Sequence variants of a minibinder against ribosomal protein bS6

The target is small ribosomal subunit protein bS6, with this sequence: MTRYEVIMILDPALTEDGVEAGIGGVREIVVKKGGQVLEVQKWGKKRLAYEVKKRREGQYVLMKVEGMGGVVADLDRHFRITEAVLKGTVVRAEEPRRGRFKAKSHATLEGSTVTTTQEVGDGEFQ

We start from this 76-residue minibinder: SEEEEIEEVRRLIERLLRLLEGYERRDPKYRRRVNELKREFEEAKSKGLEAYKEVLIKLIHFYFFIRDDVAAAANQ

Predicted structure:
């Protein structure tokens, strides 16, 4: 079992029942994959940094879930097909006890030979 | 508690920043925004939970933007 953070931005026009239905849809997928919902945080309506599906606001819901590896793909598909979800993503929230050369971190990244060090300084003052 | 909530938000911010840094290393066009967000994260330390939440929201939005940008490129 791996822990994930589910981040959803829901249609600002949803009622409380609509928000609860959005949470329920995620819970159903997680449970079907043998996992569970650990926590739900409703952050309420907030302004978006850019327009999404013609909305400038969204209702933020964060969920902590526990699940098997296939849950991420199922949730990603769910977000794409669910109109009430303006945006959704799943991010690994807590690493299992991996214990390897995490100081190098090359095992978790693609293209680690591509240097970004020289370009960092130029963008800091905007 | 507020301190526990701050710690949870900080951990998610740090995880998202690591993911963004991976994208930045492959495509430097994201570097300027990643660096801005790192700076805002450092500034949030002196401002408290709501400032951390604002940084997290910005990271989430930029993460969505990058994911869409990369997906569009892969499908073209």
């Amino acid at each position: 079992m791996t822990r994930y953070e589910v981040i959803m931005i829901l249609d600002p026009a949803l009622t409380e029942d609509g928000v609860e239905a959005g949470i329920g849809g995620v819970r159903e997928i997680v449970v079907k994959k043998g996992g569970q919902v650990l926590e739900v945080q409703k952050w309420g309506k907030k302004r978006l940094a850019y327009e999404v599906k013609k909305r400038r606001e969204g209702q933020y819901v964060l969920m902590k879930v526990e699940g098997m590896g296939g849950v991420v793909a199922d949730l990603d598909r769910h977000f794409r097909i669910t109109e009430a979800v303006l945006k959704g993503t799943v991010v690994r929230a807590e690493e299992p006890r991996r214990g390897r050369f995490k100081a190098k971190s090359h095992a978790t990244l693609e293209g680690s030979t591509v240097t970004t060090t020289q370009e960092v300084g130029d963008g800091e003052f905007q | 508690s507020e301190e526990e909530e701050i710690e949870e938000v900080r951990r998610l911010i740090e995880r998202l920043l690591r993911l963004l840094e991976g994208y930045e290393r492959r495509d430097p066009k994201y570097r300027r925004r990643v660096n801005e967000l790192k700076r805002e994260f450092e500034e949030a330390k002196s401002k408290g939970l709501e400032a951390y939440k604002e940084v997290l929201i910005k990271l989430i939005h930029f993460y969505f933007f990058i994911r869409d940008d990369v997906a569009a490129a892969a499908n073209q």

Every structure here is predicted, and every verdict on binding comes from scoring those modelled interfaces, not from measurement.

Our first variant, E36S/K53I, ranks far worse than the starting design. The binder's E36, on helix 2, has no stable contact with the target, while its K53, on helix 3, lies against target W43. With both edits, the binder cannot be placed with any confidence, so we have no new contacts to inspect and cannot say which edit does the damage. The start remains the parent sequence, the best design so far and the one we edit next.

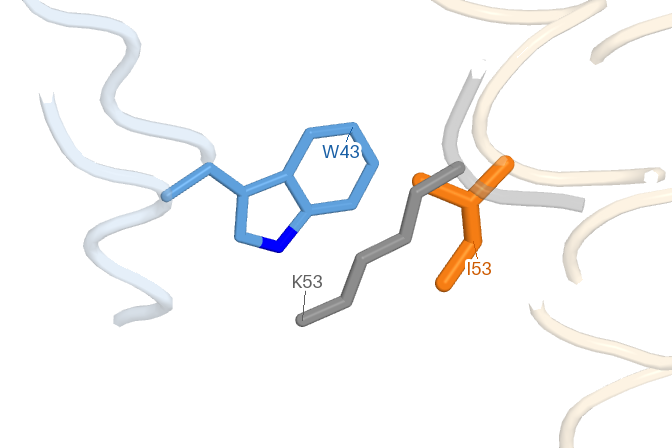
K53I beside target W43, with the old side chain in gray, the new one in orange and the target in blue. The close-ups each come from a single predicted structure, whose polar contacts are dashed; the discussion ignores those that don't recur across predictions.

P28H/F64T is a poorer predicted binder. Binder position 28, on helix 2, makes no lasting target contact with either side chain. On helix 3, however, F64 covers the target's strand residues K87, G88 and T89, which threonine only grazes in a shifted pose. The loss of that broad aromatic surface is the likelier cause, though the two edits come together.

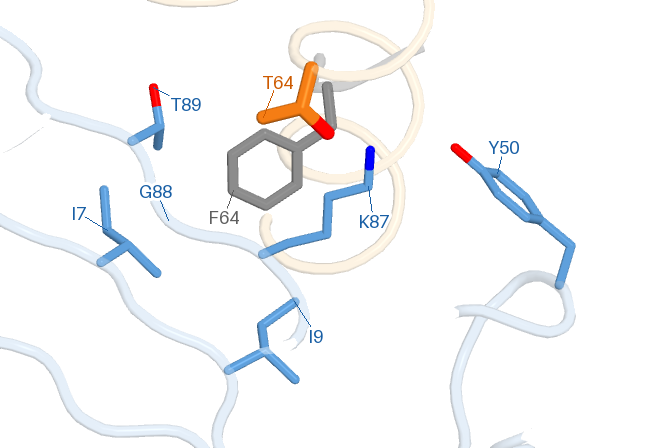
F64T among target I7, I9, Y50, K87, G88 and T89.

The single edit D68L is predicted to weaken binding greatly. This helix 3 aspartate forms a salt bridge with target K87. Leucine has no charge to offer the lysine and finds no other steady partner, and the binder moves. We can infer that the charge pair is an important anchor, and D68 stays.

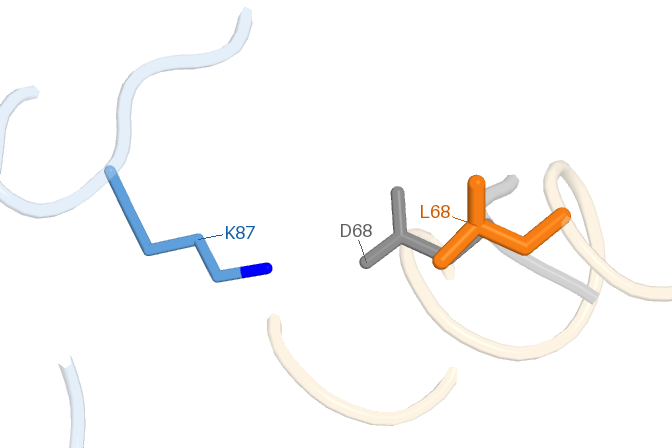
D68L next to target K87.

On helix 1, E8S is superior by the score. The glutamate makes a salt bridge with target K64, but it also sits near the negative charge of target E39. Serine keeps a hydrogen bond to K64 while carrying no charge, so relief of that repulsion may outweigh the lost salt bridge. The pose adjusts too, bringing binder L19 against target V91. This variant becomes the parent sequence.

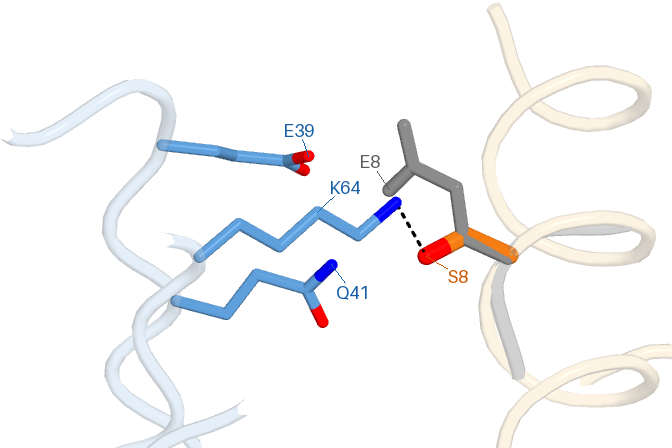
E8S near target E39, Q41 and K64, with the old binder laid onto the new pose.

Against that new parent, L12Y/F65I ranks worse. On helix 1, L12 touches target E5 and I7, and tyrosine extends this to L62 and K64. Nearby, binder S8 switches its hydrogen bond from target K64 to Q41, and binder R15 trades the backbone of target R92 for a salt bridge with E5. On helix 3, I65 still meets target Y50 but lacks the backbone hydrogen bond that F65 makes to it. Either disturbance could be responsible.

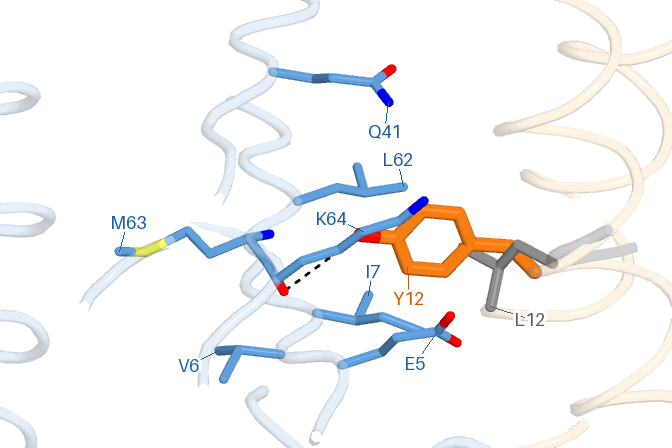
L12Y with target E5, I7, Q41, L62 and K64.

Y63N/R67T, a pair of helix 3 edits, is inferior by the score. Binder Y63 rests on target T89 and V91, and binder R67 hydrogen bonds to T89 and touches target F125. Of the shorter replacements, asparagine scarcely reaches T89 and threonine holds no contact. Binder H61 also loses its hydrogen bond to the backbone of target A49. Thinner coverage of the strand plausibly explains the result, without singling out either edit.

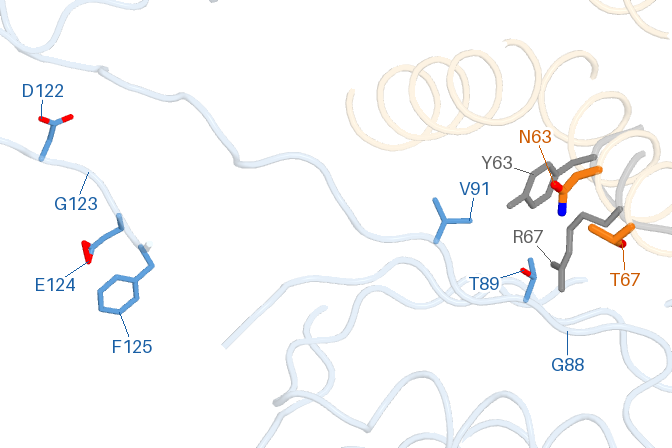
Y63N/R67T with target G88, T89, V91 and F125.

With L19F we get a poorer predicted binder. The helix 1 leucine contacts target V91 and D122, whereas phenylalanine, although larger, settles against nothing on the target. In the altered pose, binder Y63 gains a hydrogen bond to target T89, but binder H61 no longer packs against target Y60. Perhaps the rigid ring cannot fit where the leucine does.

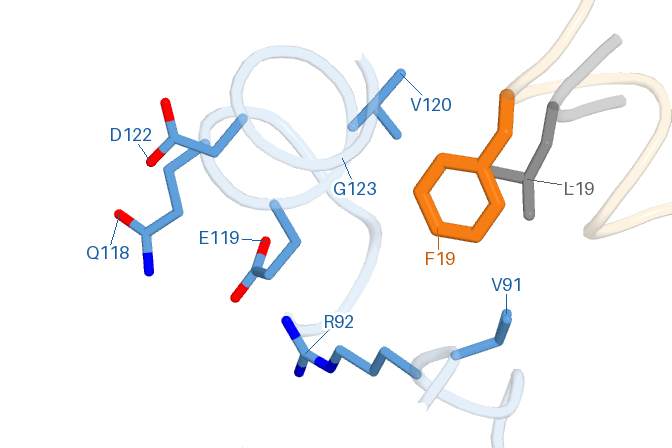
L19F near target V91, R92, E119 and D122.

F64Y/R67N ranks far worse than the parent sequence. Binder F64 spans target I9, K87, G88 and T89. Tyrosine adds a hydrogen bond to T89 but gives up I9 and G88, while asparagine at binder position 67 loses the arginine's contacts with target T89 and F125. The binder shifts, and its H61 loses packing with target Y60. A hydroxyl may be unwelcome in the partly nonpolar site around F64, although this pair does not isolate that effect.

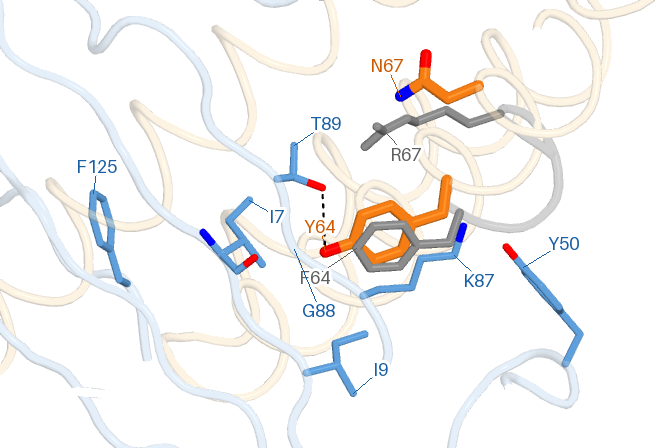
F64Y/R67N with target I9, K87, G88, T89 and F125.

Next, L56H/F65Y is predicted to weaken binding. On helix 3, L56 touches target W43, and histidine additionally reaches I7, L62 and Y60, hydrogen bonding to that tyrosine. Binder Y65, though, only brushes target Y50, and the backbone hydrogen bond there is gone. As the pose changes, binder R15 moves from the backbone of target R92 to that of A93. The cost could lie in placing a polar ring among hydrophobic residues, or in loosening the hold on Y50.

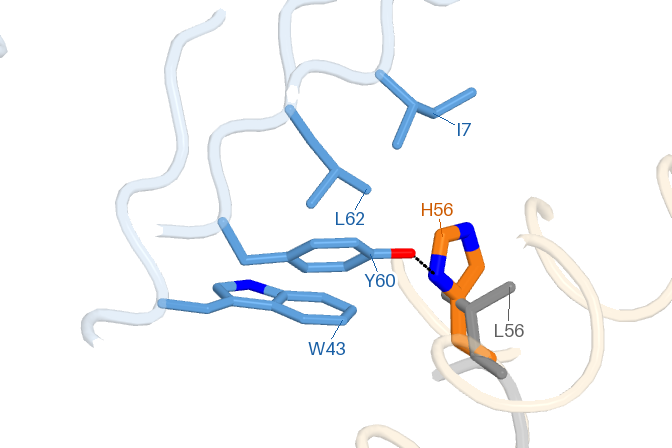
L56H among target I7, W43, Y60 and L62.

H61M/F65L is a better predicted binder. Binder H61 packs against target L48, A49 and Y60, with hydrogen bonds to Y60 and the A49 backbone. Methionine gives up those bonds and lies along the target loop of L48, A49 and Y50, with a backbone hydrogen bond to Y50. Binder L65 preserves both the packing and the backbone bond with Y50, and binder R18 gains a salt bridge to target E119. Flexible nonpolar side chains seem to suit this loop, and both edits enter the parent sequence.

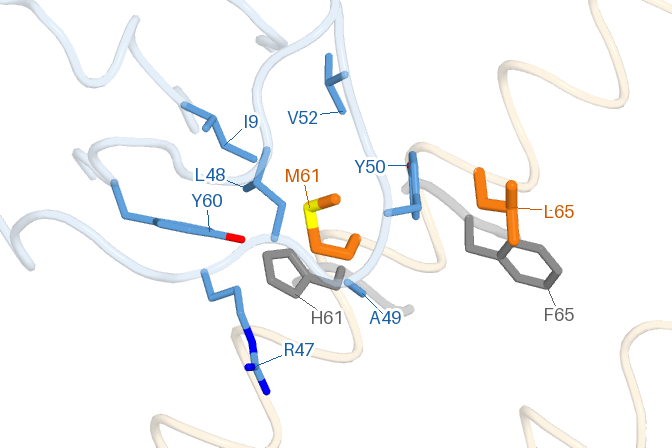
H61M/F65L beside target L48, A49, Y50 and Y60.

By the score, S8D/K53Y is inferior to this updated parent. Aspartate at binder position 8 makes a salt bridge to target K64 and a hydrogen bond to Q41, but puts negative charge near target E5 and E39. Binder Y53 leans on target W43, as the lysine does. The pose shifts, and helix 1 loses contacts, including V9 with target W43 and L12 with target E5. Repulsion would agree with what we saw for E8S, though K53Y may contribute.

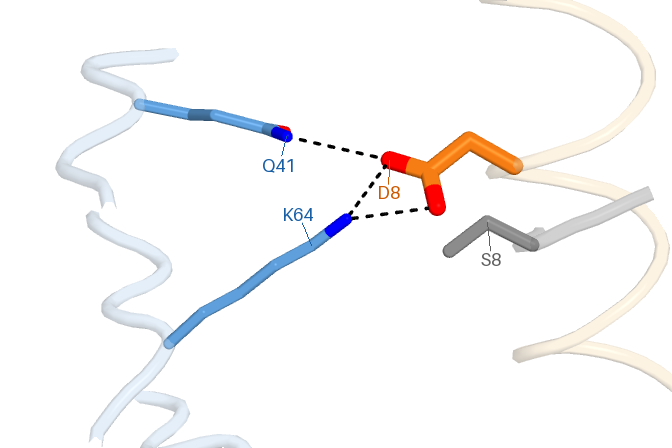
S8D with target Q41 and K64.

L19N ranks about the same as the parent sequence. Asparagine keeps little of the leucine's contact with target V91, and as the binder repositions, its L16 meets target I7 while its R18 parts from target E119. These changes may offset each other. They also suggest that L19F suffers from its bulk or shape more than from losing V91. We keep L19.

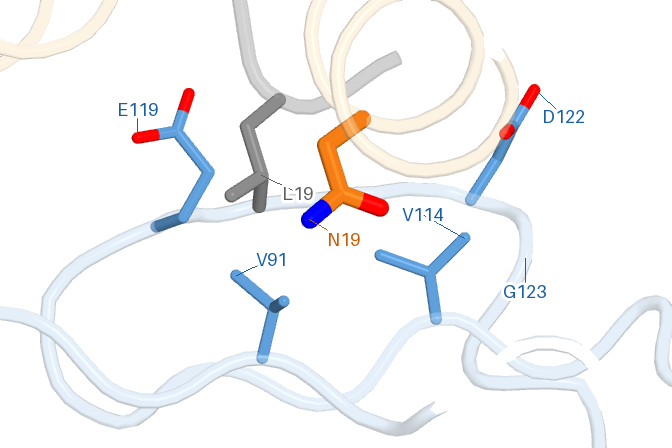
L19N near target V91, E119 and D122.

I57Y/F64D is a far poorer predicted binder. At position 57 on helix 3, tyrosine meets the same target residues as isoleucine: W43, K46 and Y60. Aspartate at binder position 64 touches target K87 and hydrogen bonds to T89, but abandons I9 and G88. The pose moves, and binder L65 loses its backbone bond to target Y50. Suspicion again falls on replacing F64 with something more polar, though again a second edit is present.

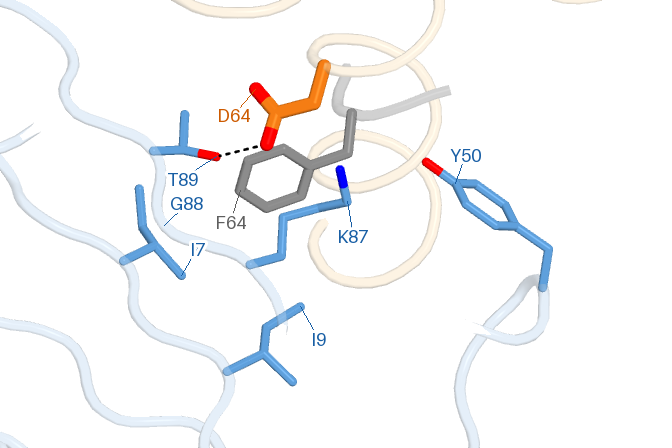
F64D among target I7, I9, K87, G88 and T89.

R11L/R67L is predicted to strengthen binding. On helix 1, R11 touches target P96, and its replacement lies against target E94. On helix 3, L67 only skims target T89, so the arginine's hydrogen bond there appears dispensable. In the new pose, binder Y63 gains packing on target V91, while binder R18 loses its salt bridge with target E119. Better seating on the strand may help, but the contacts do not clearly explain the gain. Both leucines are carried into the parent sequence.

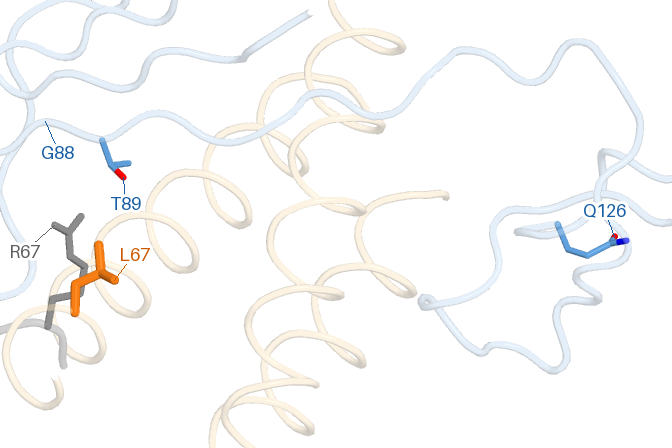
R67L beside target G88, T89 and Q126.

R10Y leaves predicted binding essentially unchanged. The helix 1 arginine has no regular partner on the target, and tyrosine finds target F101. Meanwhile the pose shifts and binder S8 loses its hydrogen bond to target K64, possibly cancelling any benefit. The edit is not kept.

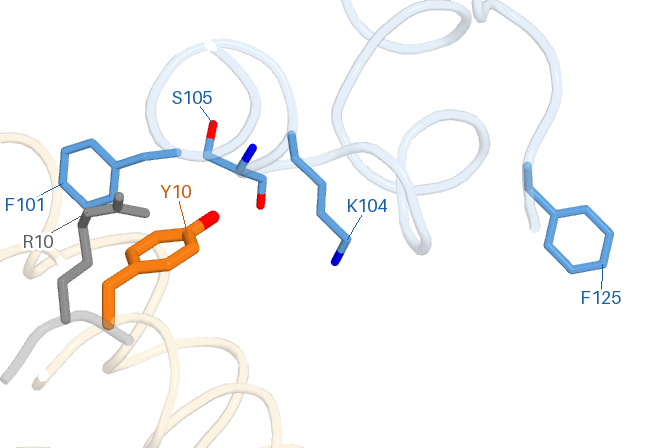
R10Y near target F101, K104, S105 and F125.

F41W is level with the parent sequence by the score. Neither aromatic side chain at this helix 2 position engages the target steadily, which fits a neutral result even though the pose moves. F41 stays.

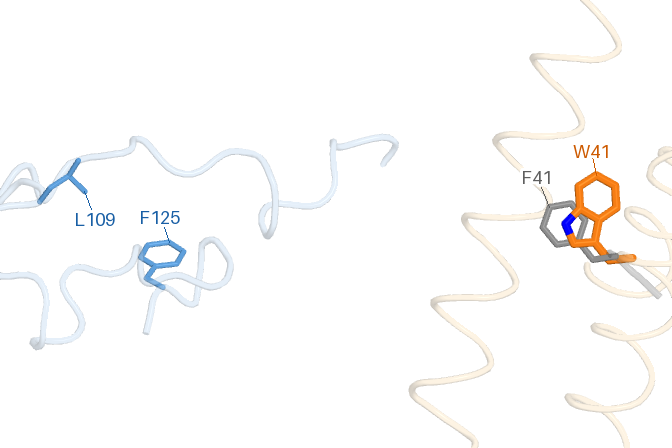
F41W with target L109 and F125.

For R15L, the ranking is about the same. The helix 1 arginine hydrogen bonds to the backbone of target R92 and lies against E94, whereas leucine, in a shifted pose, rests on target V91. This looks like an even exchange of a polar contact for a nonpolar one, and the parent sequence stands.

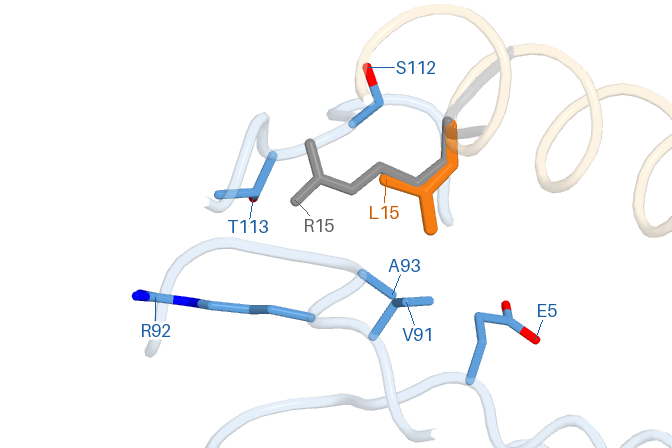
R15L near target E5, V91, R92 and A93, with the old binder laid onto the new pose.

I57V/L67A ranks worse. Both edits trim side chains on helix 3. Valine still reaches target W43, K46 and Y60, while alanine loses the leucine's faint touch on target T89. The binder shifts, and its Y63 comes off target V91. Less nonpolar bulk at either site could loosen the fit, and neither edit is retained.

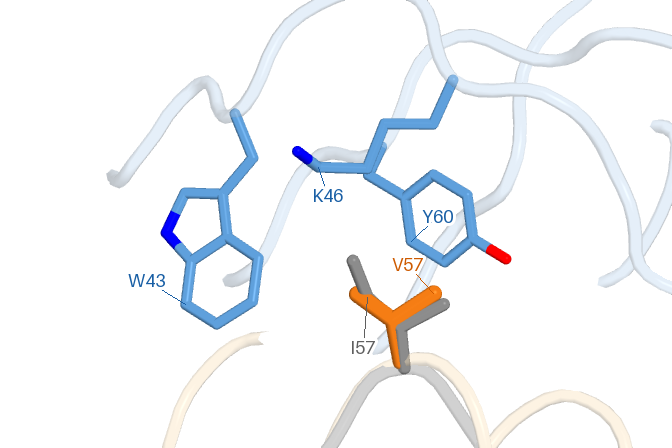
I57V against target W43, K46 and Y60.

The best design overall is therefore E8S/R11L/H61M/F65L/R67L, which ranks far better than the start and has a confidently predicted interface. Here is its sequence: SEEEEIESVRLLIERLLRLLEGYERRDPKYRRRVNELKREFEEAKSKGLEAYKEVLIKLIMFYFLILDDVAAAANQ

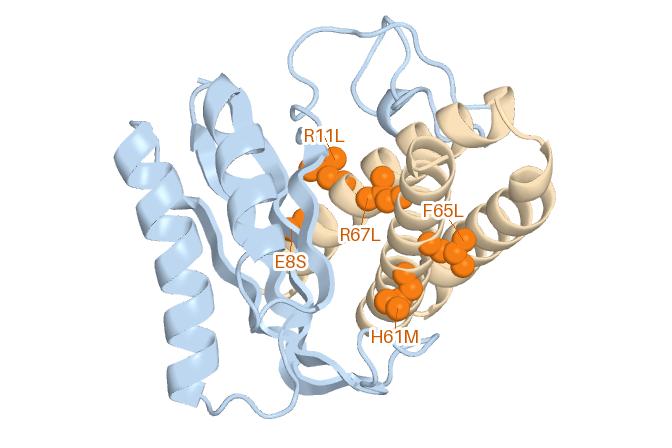
The whole final complex, with the target in pale blue, the binder in pale orange and the side chains that differ from the start as orange spheres.

So what does this target want from a binder? The predictions favor a largely hydrophobic helix 3 laid across its strands. Binder K53, L56 and I57 gather on target W43, binder I60 covers target I7 and Y60, and binder Y63 covers target T89 and V91. They favor phenylalanine at binder position 64, reaching from target I7 and I9 to K87, G88 and T89, and aspartate at 68 to pair with target K87. Methionine at 61 and leucine at 65 together suit the loop around target Y50, with their backbone hydrogen bonds intact.

On helix 1, the predictions favor a small, neutral hydrogen-bonding residue at position 8 facing target K64, supported by nonpolar packing from binder V9 and L12. Leucines at binder positions 11 and 67 are favored as a pair, while positions 10, 15 and 41 each tolerate the one replacement tried. They argue against an acid at position 8 near target E39, a bulky ring at 19, and removing the charge at 68. Less directly, since the evidence comes from paired edits, they also argue against polar replacements for F64, trimming the binder's packing side chains at 57 and 63, and changes that cost the backbone hydrogen bond to target Y50.